Side-chain swaps in a minibinder against a Shewanella TlpA protein

The target is a TlpA family protein disulfide reductase from Shewanella.

Target sequence: MKKLLLLLSFMTWGISAAPSLDYQVQNFQGELVSLNEFKGKVVYLDFWASWCGPCRKSFPWMNAMHQKYQQQGLAIVAINLDSDKALAEQFLSKIPADFHIRFDPQADVASQFDLLGMPSSYIFNRQGKLVQKHQGFFEEKSAGYENELVELLKE

Starting binder sequence: SEEKKEIVKKILLKHYDKEYEKNKNDPKLLVLTKEEAIKRIDYLIDQMDVELFFEQHGKNGELLSELMKYAMEFIAPKPKKEDQ

Structure prediction before any mutation:
Amino acid sequence: MKKLLLLLSFMTWGISAAPSLDYQVQNFQGELVSLNEFKGKVVYLDFWASWCGPCRKSFPWMNAMHQKYQQQGLAIVAINLDSDKALAEQFLSKIPADFHIRFDPQADVASQFDLLGMPSSYIFNRQGKLVQKHQGFFEEKSAGYENELVELLKE
Amino acid sequence: SEEKKEIVKKILLKHYDKEYEKNKNDPKLLVLTKEEAIKRIDYLIDQMDVELFFEQHGKNGELLSELMKYAMEFIAPKPKKEDQ
């Protein structure tokens, strides 16, 4: 008698602690890489998709933050959720990113972050602890977002 | 367009209604009220370039599956918080 173990519908979304950097995401080549590679830096982790309207405004701001603060230990890491990487590439051909792009096409990592909007952003201190999160991107609040990063970079 | 936004909203609300009926009595789940779900759906649609989304996925079979991926992220029932 065959016993078929059915594991697939047992995706356990346990009530977990705050989101962490202990996840793997894809690079452009589709290889799994760990977000822990950025531990030790202040990490601005952004979830986005090519269809996201406000992401067109957040990307220029993230480029400016990367340019201003990368030498002081800021890592901007934008995790794409498009199911087809080509859709992300079309977006990036029009709005280039100088920061780190990663991919989560099945939303396996995004499901751990309790996204309430697009984009959604998470700020980690140098010890890899989540210290702030933002739902959406609002240009009028961006000076405040920058001040949060500057304070964390002083650690 | 408003017509495409209405299509997206109807699909997401239909999914919400199914998940609500399935999960409304599970004491381990935080299940959104319909009013809360509508607010999240409207917010998601406001973030969406619906013309681009339909251009990307408007061929038969892709629009629904893509919306269900995002429904799981934004409006699905979630485990309740526990103090530990």
């Amino acid at each position: 008698m065959k016993k078929l173990l059915l594991l697939l519908s047992f995706m356990t979304w346990g009530i977990s602690a705050a989101p962490s950097l202990d996840y793997q995401v894809q690079n452009f080549q589709g290889e799994l890489v760990s977000l822990n590679e950025f531990k030790g830096k202040v990490v601005y982790l952004d979830f986005w998709a090519s269809w996201c309207g406000p992401c067109r405004k957040s990307f220029p701001w993230m480029n400016a933050m990367h340019q201003k603060y990368q030498q002081q230990g800021l890592a901007i890491v934008a995790i794409n959720l498009d199911s087809d990487k080509a859709l992300a590439e079309q977006f990036l051909s029009k709005i280039p990113a100088d920061f780190h792009i990663r991919f989560d096409p099945q939303a396996d990592v995004a499901s751990q972050f309790d996204l309430l909007g697009m984009p959604s952003s998470y700020i980690f201190n140098r010890q890899g602890k989540l210290v702030q999160k933002h739902q959406g991107f609002f240009e009028e609040k961006s000076a405040g977002y920058e001040n949060e990063l500057v304070e964390l970079l002083k650690e | 367009s408003e017509e495409k936004k209405e299509i997206v909203k109807k699909i997401l609300l239909k999914h919400y209604d199914k998940e609500y009926e399935k999960n409304k009595n599970d004491p381990k789940l935080l299940v959104l009220t319909k009013e809360e779900a509508i607010k999240r759906i409207d917010y998601l649609i406001d973030q969406m370039d619906v013309e681009l989304f339909f251009e990307q996925h408007g061929k038969n079979g892709e629009l629904l599956s893509e919306l269900m991926k995002y429904a799981m992220e934004f409006i699905a029932p979630k485990p309740k918080k526990e103090d530990q």

All structures and binding effects described here are computed predictions rather than experimental measurements.

1. Problem: With the starting binder as the parent sequence, what does Q47S in helix 2 do? Solution: Predicted binding is stronger. Like the glutamine, Ser47 forms a backbone-to-backbone hydrogen bond with target Gly53 and rests against Pro54 and Met118. Binder Tyr43 also gains a hydrogen bond to the backbone of target Gly136, so the smaller side chain may let the helix settle more favorably. Q47S is carried forward.

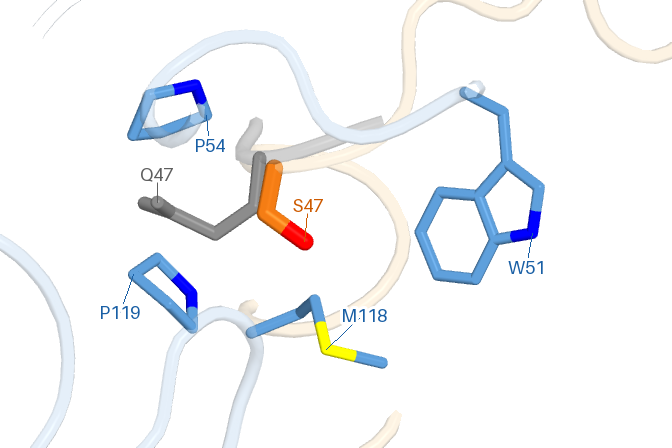
Q47S is shown with the old side chain in gray, the new one in orange, and target Trp51, Pro54, Met118 and Pro119 in blue. In every panel, a dashed line is a polar contact in that particular model; only those that persist from model to model count as bonds in the text.

2. Problem: How does F74H, in helix 4, compare with the parent sequence? Solution: Predicted affinity is about the same. Phe74 lies along target Leu115, Leu116, Gly117 and Met118, whereas histidine meets only Leu115 and Gly117 but hydrogen-bonds to the Gly117 backbone. That bond may offset the lost packing, although contacts also shift elsewhere. Phe74 stays.

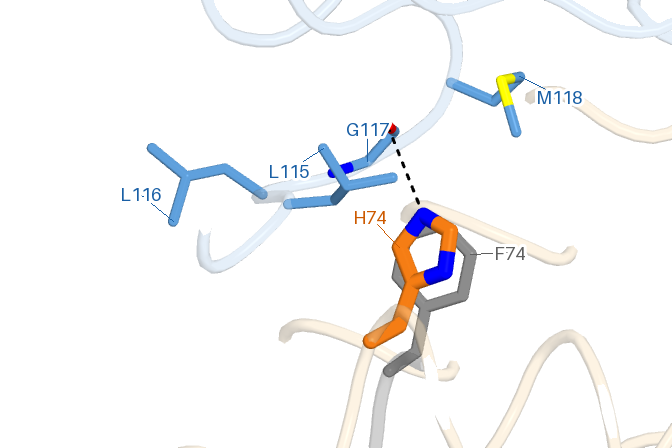
F74H is shown beside target Leu115, Leu116, Gly117 and Met118.

3. Problem: What follows from Y70K+E82V, in helix 4 and the C-terminal tail? Solution: The modelled interface deteriorates sharply. Tyr70 packs against target Trp51 and hydrogen-bonds to it and to the Leu81 backbone; lysine keeps only the packing. Binder Tyr43 and Glu73 also lose hydrogen bonds, while position 82 trades a faint contact with target Lys3 for one with Ser16. A charge in place of a ring beside Trp51 is the likelier cause, but the swaps are not separated. Both are dropped.

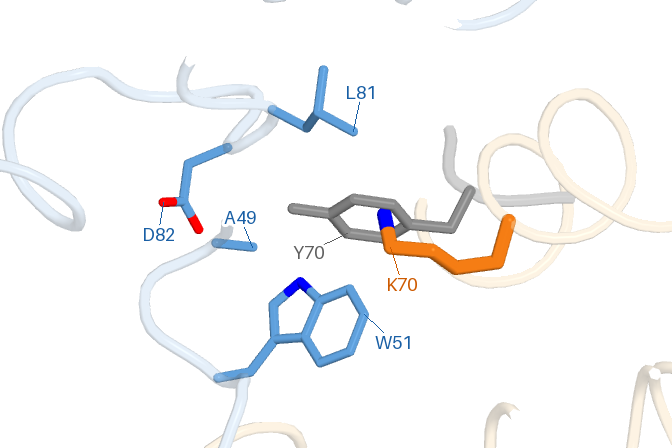
Y70K is shown with target Ala49, Trp51, Leu81 and Asp82.

4. Problem: Does shortening an acidic tail residue with E82D matter? Solution: The swap is predicted to be tolerated, with no clear gain. Glu82 only grazes target Lys3, and aspartate makes no lasting contact, so there seems to be little to lose. The parent sequence is unchanged.

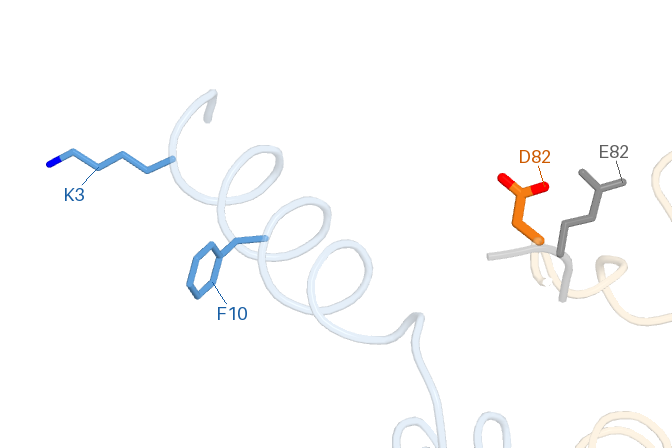
E82D is shown with target Lys3 and Phe10.

5. Problem: What happens when D83Q removes the next charge along the tail? Solution: The mutant scores about level with the parent sequence. Asp83 has no stable partner, and glutamine merely brushes target Ser16. Binder Tyr43 loses its contact with target Leu116 at no evident cost. The swap is not kept.

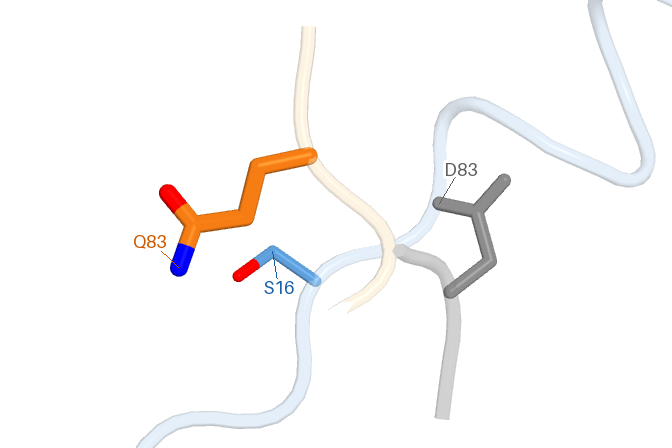
D83Q is shown near target Ser16, with the old binder laid onto the new pose.

6. Problem: How does the binder respond to Q56F in helix 3? Solution: Predicted affinity decreases greatly. Gln56 hydrogen-bonds to target Ser50 and leans on Leu87. Phenylalanine touches Leu87 and Gln90 but cannot supply that bond, which suggests that a polar partner for Ser50 is worth more than added hydrophobic surface. Gln56 is retained.

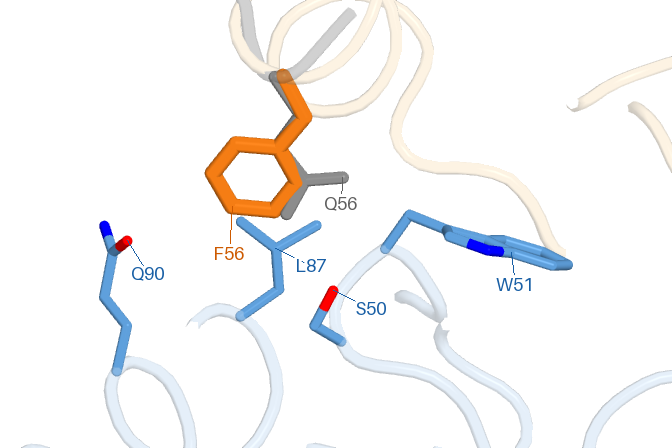
Q56F is shown among target Ser50, Trp51, Leu87 and Gln90.

7. Problem: What is the effect of Y70L+M72R, both in helix 4? Solution: The modelled interface improves. Leu70 gives up the tyrosine's hydrogen bonds but still sits against target Trp51. Where Met72 has no persistent contact, Arg72 hydrogen-bonds to the backbone of target Gln106. Lys70 in mutant 3 loses the same bonds as leucine, so nonpolar character may matter more there than hydrogen bonding. Neither swap can be credited alone, and both enter the parent sequence.

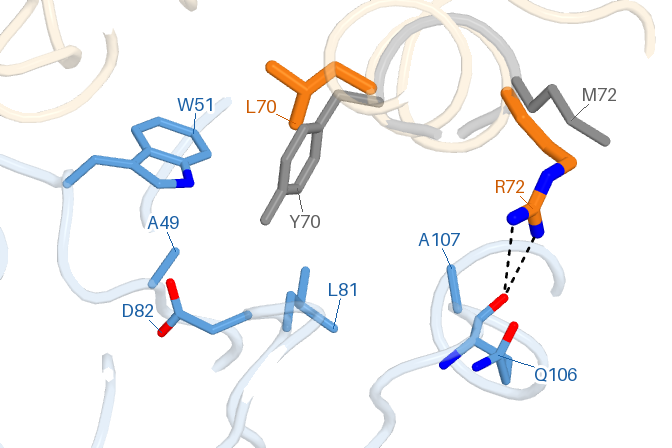
Y70L+M72R is shown with target Ala49, Trp51, Leu81, Asp82, Gln106 and Ala107.

8. Problem: How does D49Y+H57M, in the loop after helix 2 and in helix 3, fare? Solution: It scores far below the parent sequence. Asp49 pairs its backbone with that of target Trp51 and forms a salt bridge with Arg56, while His57 scarcely reaches target Leu87. The mutant cannot be placed reliably on the target, so its contacts are unknown. Removing the salt bridge is a plausible cause, though H57M may contribute. Neither swap is kept.

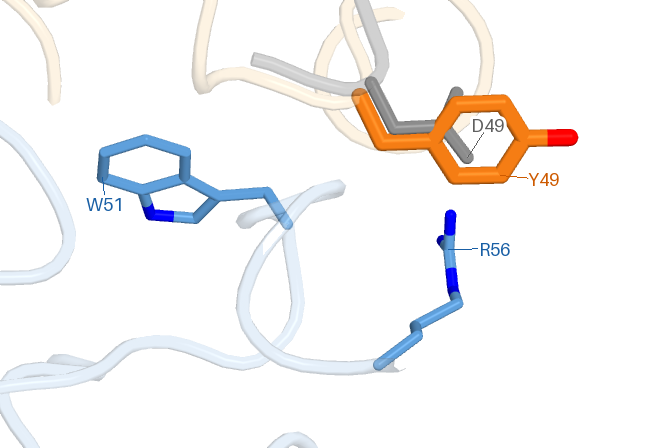
D49Y is shown near target Trp51 and Arg56, with the mutant laid onto the earlier design's pose.

9. Problem: What does F53L, an aromatic-to-aliphatic swap in helix 3, do? Solution: Predicted binding is weaker. Both side chains contact target Trp51, so no lost partner explains the result. The broad phenyl ring may simply cover the indole better than leucine does. Phe53 remains.

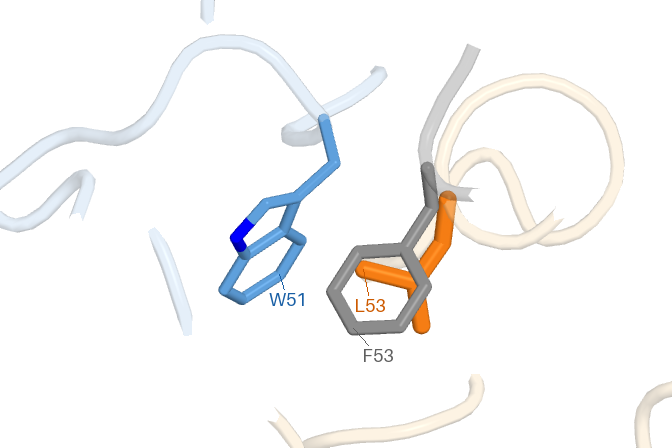
F53L is shown next to target Trp51.

10. Problem: Where does K69F, in helix 4, stand against the parent sequence? Solution: It scores below it. Lys69 donates a hydrogen bond to the backbone of target Leu81, whereas phenylalanine lies against target Pro105, Gln106 and Ala107. The new packing apparently fails to repay the loss of that bond, and lysine is kept.

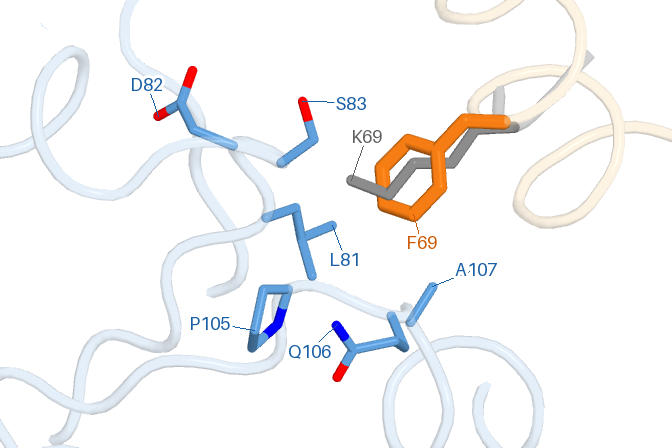
K69F is shown with target Leu81, Asp82, Ser83, Pro105, Gln106 and Ala107.

11. Problem: What comes of the single loop swap D49W? Solution: It is predicted to be severely damaging. Asp49 has its backbone bond to target Trp51 and its salt bridge to Arg56, but with tryptophan no dependable bound arrangement emerges. Replacing Asp49 is therefore enough for a large predicted loss. As with tyrosine in mutant 8, the missing charge, the added bulk or both could be responsible. Asp49 stays.

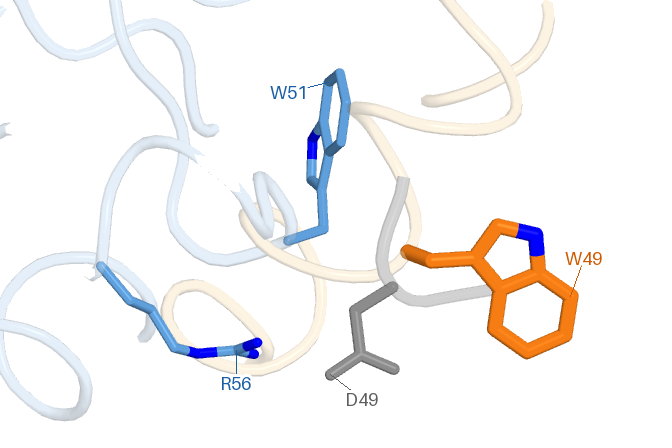
D49W is shown near target Trp51 and Arg56, with the mutant superimposed on the earlier design's pose.

12. Problem: Does R40K, in helix 2, change anything? Solution: Predicted affinity decreases. Either residue forms a salt bridge with target Asp114 and a hydrogen bond to the Leu115 backbone, so the contacts do not account for the difference. Arginine's broader guanidinium group may hold these partners with better geometry. Arg40 is retained.

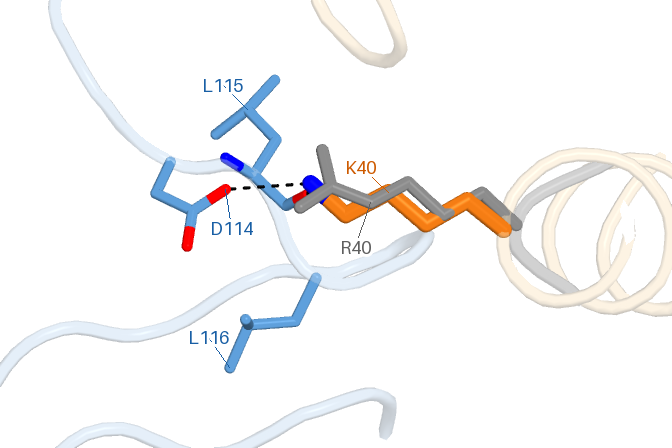
R40K is shown beside target Asp114, Leu115 and Leu116.

13. Problem: What does D83W, which puts a large ring in the tail, do? Solution: Predicted binding is essentially unchanged. In the current parent sequence Asp83 just skims target Ile15, and tryptophan finds no consistent partner. Extra hydrophobic surface probably offers little without a place to settle. The swap is left out.

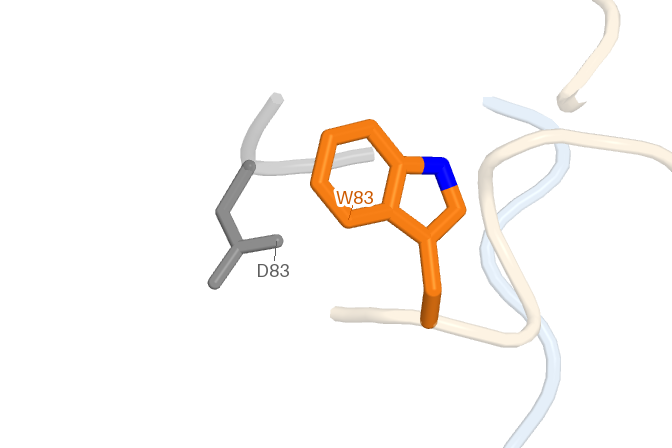
D83W is shown with the old binder laid onto the new pose and no target residue close enough to draw.

14. Problem: How does E66L in helix 4 affect the complex? Solution: Predicted binding is much weaker. Glu66 hydrogen-bonds to target Ser83, which leucine hardly touches. A carboxylate suits the serine hydroxyl, and the size of the loss suggests that this bond helps anchor the helix. Glu66 remains.

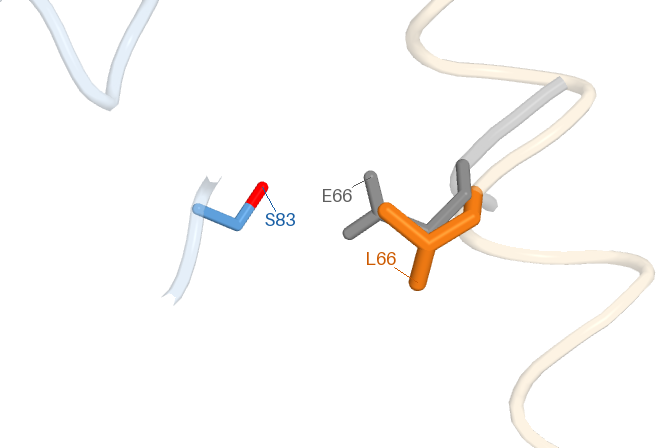
E66L is shown next to target Ser83.

15. Problem: What results from the tail swap E82N? Solution: The modelled interface neither improves nor deteriorates appreciably. Glu82 has no regular partner in this parent sequence, and asparagine makes only glancing contact with target Trp13 and Gly14. A new hydrogen bond from binder Tyr43 to the backbone of target Gln135 brings no clear benefit. The parent sequence stands.

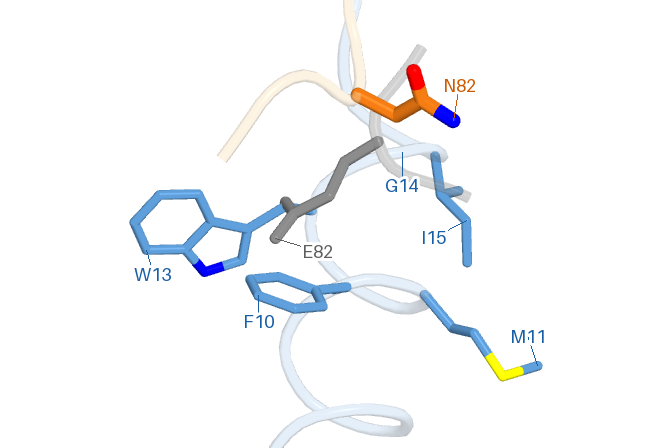
E82N is shown with target Phe10, Met11, Trp13, Gly14 and Ile15.

16. Problem: How does E73V, in helix 4, fare? Solution: It is predicted to be advantageous. Glu73 rests against target Ala107, whereas valine nestles against Ala110 and Leu115, and binder Lys69 picks up the Ala107 contact. A compact nonpolar side chain likely suits this alanine and leucine patch better than a carboxylate. E73V is carried forward.

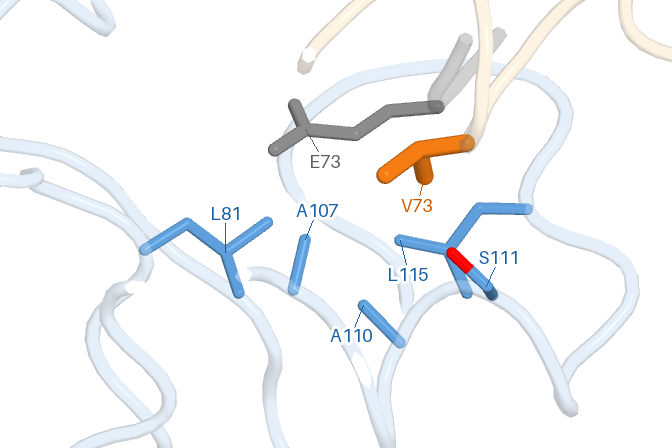
E73V is shown among target Leu81, Ala107, Ala110, Ser111 and Leu115.

The best design overall carries Q47S+Y70L+M72R+E73V. It scores far above the starting binder, and its interface is predicted with confidence.

Final binder sequence: SEEKKEIVKKILLKHYDKEYEKNKNDPKLLVLTKEEAIKRIDYLIDSMDVELFFEQHGKNGELLSELMKLARVFIAPKPKKEDQ

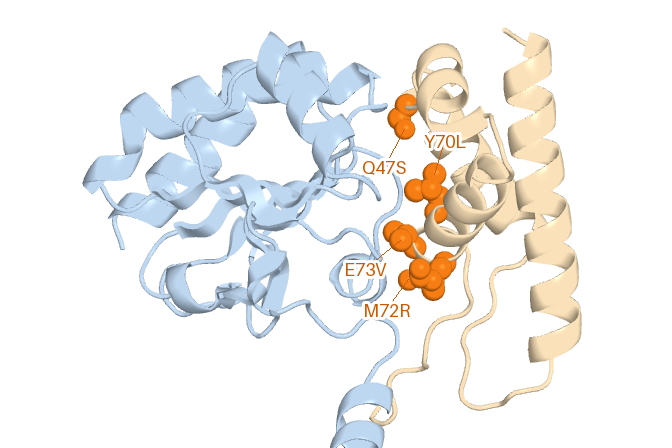
The whole final complex is shown with the target in pale blue, the binder in pale orange and the side chains that differ from the start as orange spheres.

Against this target, the predictions favor nonpolar packing supported by specific polar contacts. Binder Leu44, Met48, Phe53 and Leu70 gather around target Trp51, with phenylalanine preferred over leucine at 53. Binder Val73 and Phe74 cover the patch around target Leu115, where 73 favors a small hydrophobic residue and 74 also accepts histidine. At binder position 47, beside target Pro54 and Met118, serine is preferred to the longer glutamine.

The favored polar residues on the binder are arginine at 40 for target Asp114, aspartate at 49 for Arg56, glutamine at 56 for Ser50, glutamate at 66 for Ser83 and lysine at 69 for the Leu81 backbone. Binder Arg72 hydrogen-bonds to target Gln106 and Ser111 and forms a salt bridge with Asp108 in the final model, although its predicted benefit is seen only together with Leu70.

The predictions argue against aromatic replacements at binder positions 49, 56 and 69, leucine at 66, lysine at 40 and probably lysine at 70. Tail positions 82 and 83 make little difference when swapped alone. Added hydrophobicity is favored where it meets nonpolar target surface, and generally disfavored where it removes one of these polar anchors.